# Minibinder variants against a Flavobacterium IPExxxVDY family protein

The binder covered a surface of the target, an IPExxxVDY family protein from Flavobacterium, formed by its helical N-terminal segment, strands bearing aromatic side chains, and nearby acidic loops. All structures and binding outcomes here came from computation, with nothing measured.

Target: MATQKIYIHEFEAQDYEVIALHTSLEDSRLAFHLNRQLDVLLARTQEDLHIQIKEGSTGLSRFEFYDESRFITWHLVQNKSEVITETQGPGVLFAALKNDVATSVYLLPEYKKVDYILKIDNLENDVDLDEVIRKISEIEWVSMAYRIDKKQLKSKHNLIF

Starting binder: SIKEIIEKILQYIRDNFGEEAANVVAAAAEEAAAADPEDKSVIKEKKREIQDKFKDQFSVDELRELLDLAIVIVFYLRKLRSQ

Each mutant was made from, and compared with, the incumbent, the best design up to that point. Target residues are labelled as such; all others belong to the binder.

## The aromatic strands and their surroundings

The first mutant was R48→K + F75→Y. In helix 3, R48 had hydrogen-bonded to the backbone of target S69 and rested on target F71, while F75 in helix 4 lay against target A13. The pair was predicted to be strongly deleterious. No reliable pose emerged, so neither substitution could be singled out.

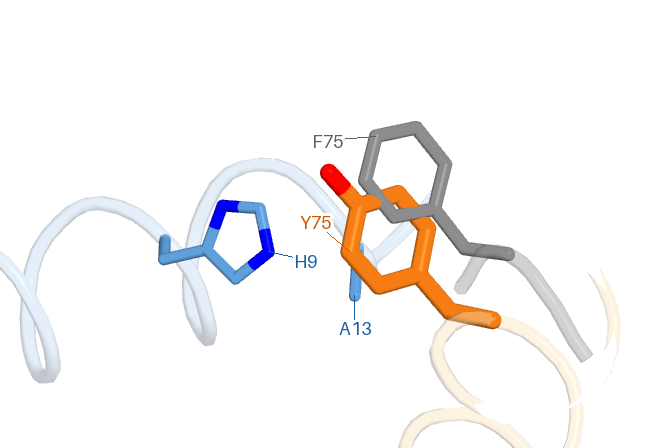
F75→Y near target H9 and A13, with the old side chain gray, the new one orange and target residues blue. In every panel, a dashed line is a polar contact in that particular model; only those that persist from model to model count as bonds in the text.

R64→M replaced a helix 4 arginine that formed a salt bridge with target E64 and leaned on target Y66. The prediction was strongly deleterious, and the binder could not be placed with confidence. Methionine is long but uncharged, so losing the salt bridge was a likely cause.

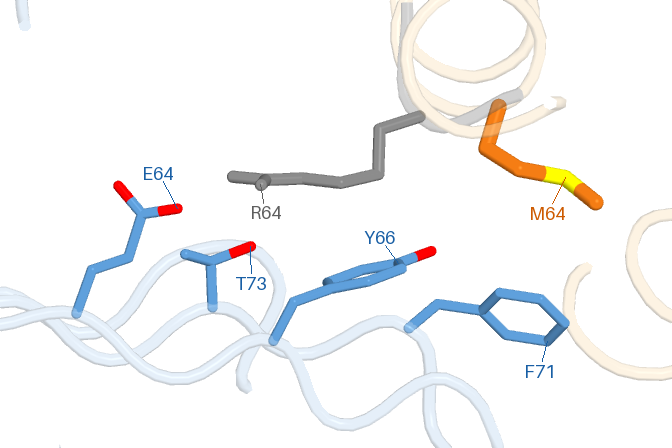
R64→M laid onto the earlier pose, beside target E64, Y66, F71 and T73.

In K47→W + V72→Y, the helix 3 lysine had touched target F71 and paired with target E124, and the helix 4 valine had met target E10. This mutant was also predicted to be strongly deleterious. Lost charge or added bulk may have been responsible, but there was no dependable pose to tell them apart.

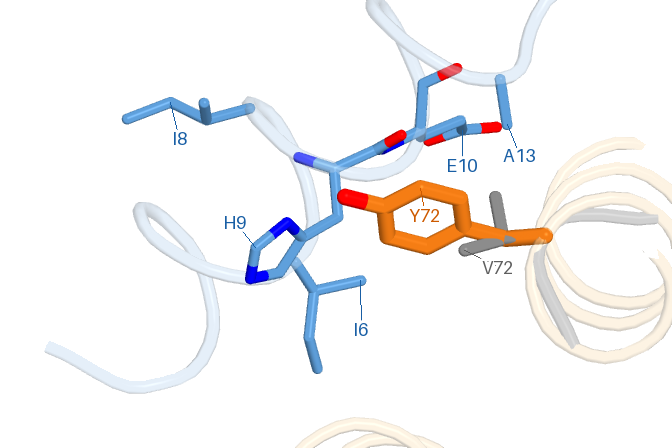
V72→Y laid onto the earlier pose, near target I8, H9, E10 and A13.

## The target's N-terminal segment and acidic loop

Y12→Q changed a helix 1 tyrosine that lay against target T3. It was predicted to be neutral, and the starting design remained the incumbent. Glutamine hydrogen-bonded to the same threonine, apparently an even trade for the ring's packing.

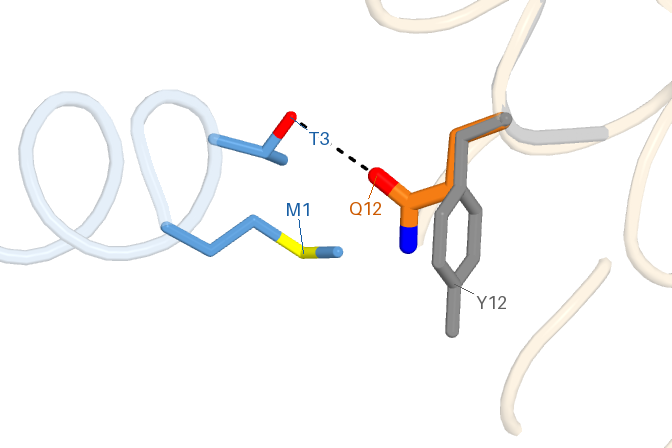
Y12→Q near target M1 and T3, with the old binder laid onto the new pose.

I71→K + Y76→L altered helix 4, where I71 had no persistent target contact and Y76 only grazed target H9. Predicted to be beneficial, the pair became the incumbent. K71 hydrogen-bonded to target N122 and formed a salt bridge with target E124, while R64 gained a hydrogen bond to target T73. L76 still only brushed target H9. The contacts pointed to lysine complementing the acidic loop, although it was not tested alone.

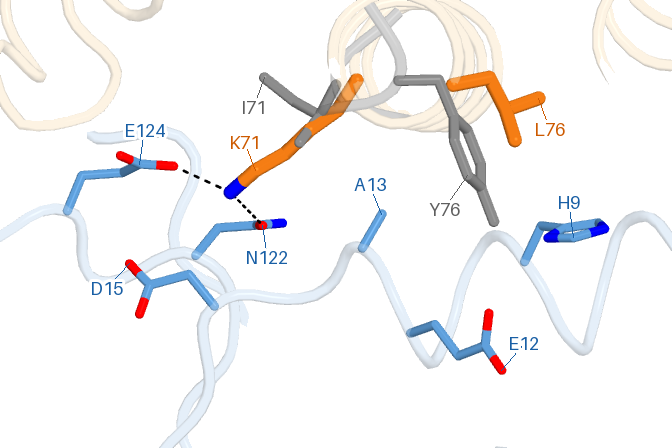
I71→K + Y76→L with target H9, D15, N122 and E124.

Next came V72→T + L76→A, with V72 then resting on target H9 and E10, and L76 at the fringe of target H9. The combination was predicted to be beneficial and was carried forward. T72 sat against target Y7 and I8, and A76 against target F11. Elsewhere, I5 reached target Y7 and L69 reached target Q4. Together, the substitutions seemed to let the target helix settle differently against the binder.

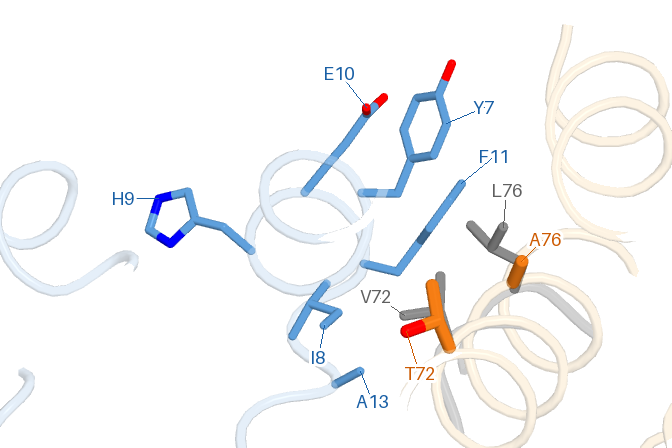
V72→T + L76→A beside target Y7, I8, H9, E10 and F11.

T72→V restored valine where threonine touched target Y7 and I8. The reversal was predicted to be deleterious, so threonine stayed. Valine kept only target I8, and K71 lost its salt bridge with target E124. Since the two side chains are similar in size, threonine's hydroxyl probably suited this spot better than a methyl group, though no hydrogen bond was seen.

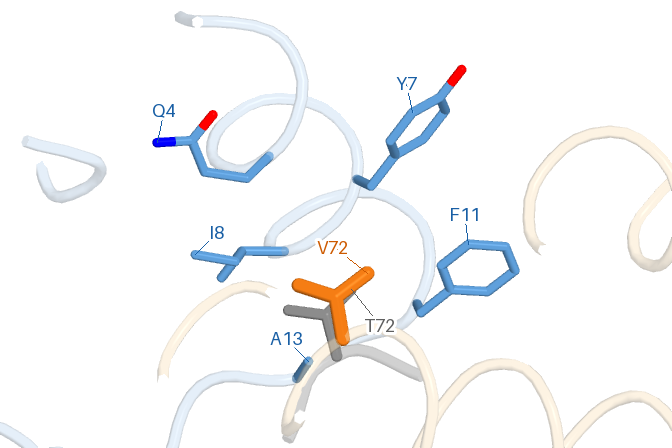
T72→V near target Q4, Y7, I8 and F11.

## Around target Y66 and F71

R48→K + R64→F replaced the arginine resting on target F71 and the one engaging target E64 and Y66. The predicted effect was strongly deleterious, with no trustworthy pose. Either substitution could have been responsible, since R48→K and loss of the charge at position 64 had each featured in a similar result.

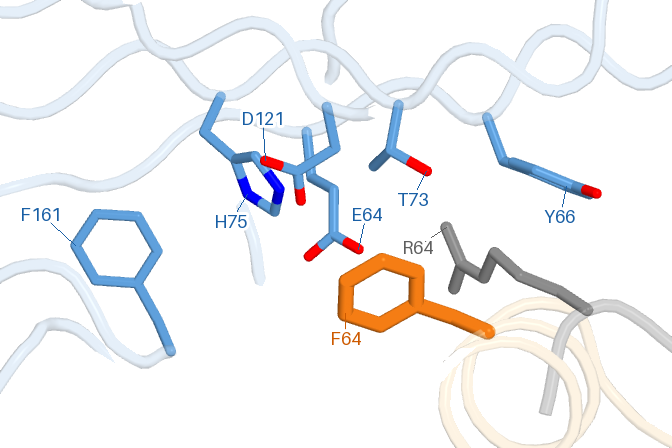
R64→F among target E64, Y66, T73 and H75.

V60→L enlarged a helix 4 residue nestled against target Y66 and E68. It was predicted to be deleterious. Leucine touched the same residues, so the contacts did not explain the result.

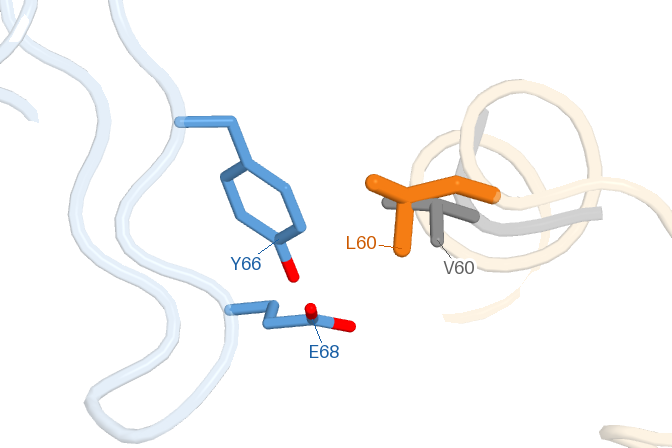
V60→L beside target Y66 and E68.

K47→Y + T72→M changed the lysine spanning target F71 and E124, along with the threonine on target Y7 and I8. Together they were predicted to be strongly deleterious. Y47 kept target F71 and M72 kept target I8, but neither position 47 nor K71 now formed a salt bridge with target E124. K44 gained packing against that glutamate, while F75 lost target E12. Weaker charge pairing and the loss of position 72's contact with target Y7 were both plausible causes.

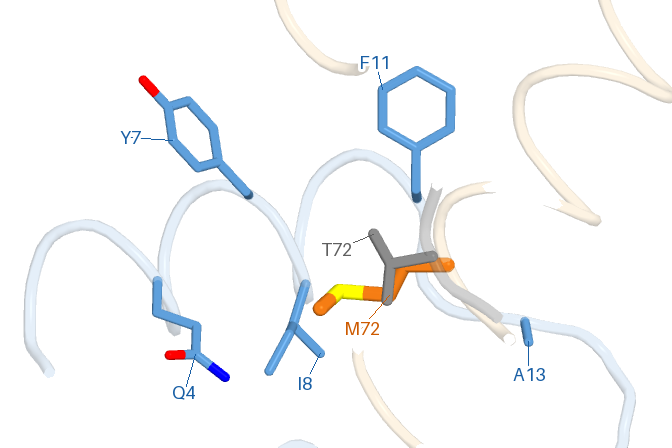
T72→M near target Q4, Y7, I8 and F11.

## Along the target's helix and loops

K79→F replaced a helix 4 lysine lying along target F11. The substitution was predicted to be deleterious. F79 found no lasting contact, I5 lost target F11, and F75 exchanged target A13 for target D15, while K44 gained packing on target D126. Lysine's flexible chain may have followed the target ring in a way that rigid phenylalanine could not.

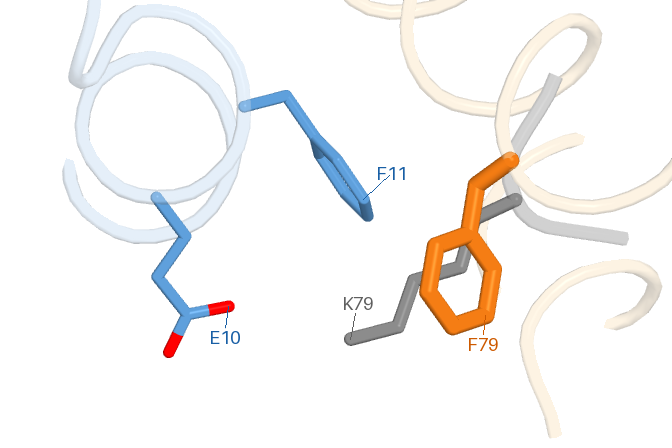
K79→F beside target E10 and F11.

Q51→H changed a helix 3 glutamine that touched target F71 and hydrogen-bonded to the backbone of target E68. Histidine was predicted to be beneficial, and this mutant became the incumbent. H51 hydrogen-bonded to target E68 and stayed on target F71. K40 reached target N125, and K44 packed against target E124 and hydrogen-bonded to its backbone, although F75 lost target E12. A ring able to donate a hydrogen bond probably suited this mixed aromatic and acidic site.

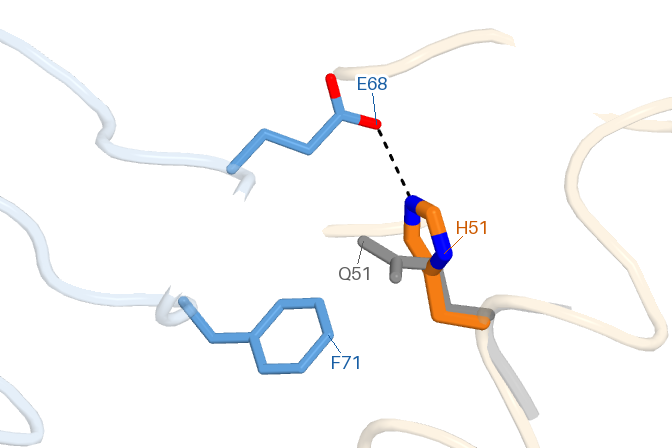
Q51→H with target E68 and F71.

In I9→N + K40→L, the helix 1 isoleucine had rested on target Y7, and the helix 3 lysine on target E124 and N125. The prediction was deleterious. L40 kept those neighbours and K47 added packing on target E124, but N9 merely skimmed target I6. I5 also lost target Y7, and L69 lost target Q4. This suggested that a polar residue had loosened the hydrophobic contact with the target helix, though the lost charge at position 40 could have contributed.

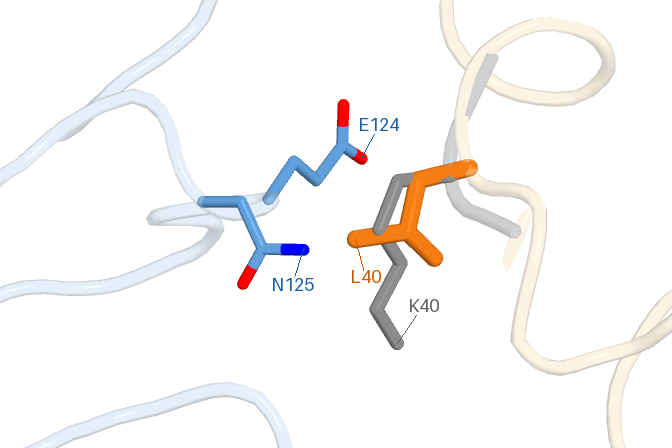
K40→L beside target E124 and N125.

Y12→T + K47→H replaced the tyrosine, by then against target Q4, and the lysine on target F71 and E124. This pair was predicted to be deleterious. T12 had no stable partner, and H47 held target F71 without the salt bridge. Contacts from K40, K44 and K71 to target E124 were lost too. As with the other replacements of K47, removing its charge was a plausible cause, but a second substitution was always present.

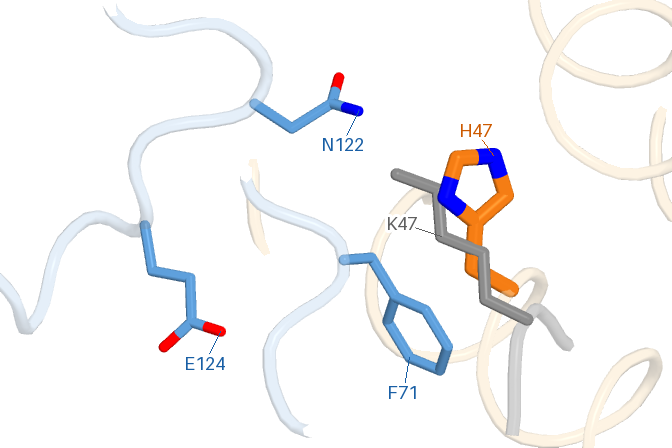
K47→H near target F71, N122 and E124.

I9→L + H51→Y exchanged the isoleucine on target Y7 and the histidine on target E68 and F71. With a neutral prediction, the incumbent was retained. Both new residues reproduced the old contacts, and F75 regained target E12. Preserving a hydrophobic chain at position 9 and a hydrogen-bonding ring at position 51 appeared sufficient.

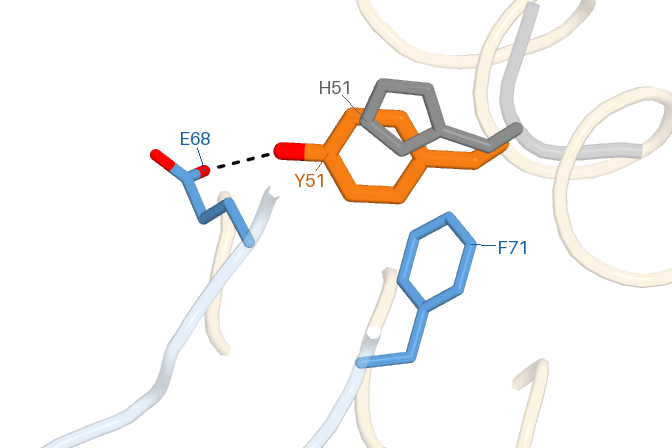
H51→Y with target E68 and F71.

## The whole interface

The best design of the series carried Q51→H + I71→K + V72→T + Y76→A. It ranked far above the start in predicted binding, and its interface was modelled with confidence.

Final binder: SIKEIIEKILQYIRDNFGEEAANVVAAAAEEAAAADPEDKSVIKEKKREIHDKFKDQFSVDELRELLDLAKTIVFALRKLRSQ

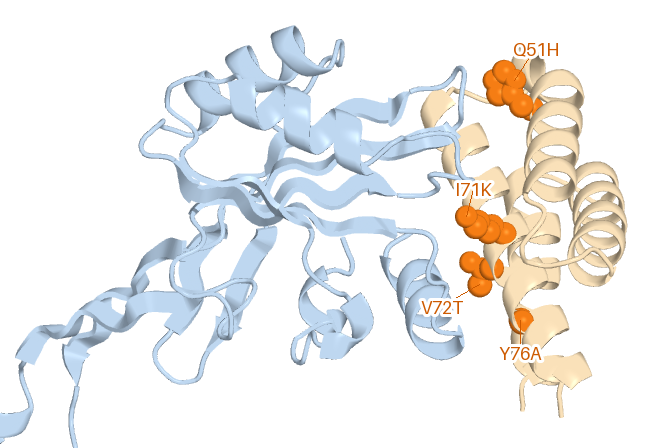
The final complex, with the target pale blue, the binder pale orange and side chains that differ from the start as orange spheres.

The predictions favored long, positively charged side chains facing the target's acids: R64 at target E64, K47 at target E124, K71 at target D15 and E124, and K44, which was never varied, at target D126. Around target Y66 and F71, they favored keeping V60 and R48 and placing a hydrogen-bonding ring, histidine or tyrosine, at position 51.

Against the target helix, the preferred surface combined threonine at position 72 with nonpolar residues, including isoleucine or leucine at position 9 and a small alanine at position 76, and with a flexible lysine at position 79. The predictions argued against removing the charge at position 64, putting leucine at 60 or putting phenylalanine at 79. On evidence from paired substitutions only, they also disfavored replacing K47, making position 9 polar, or adding bulk at position 72.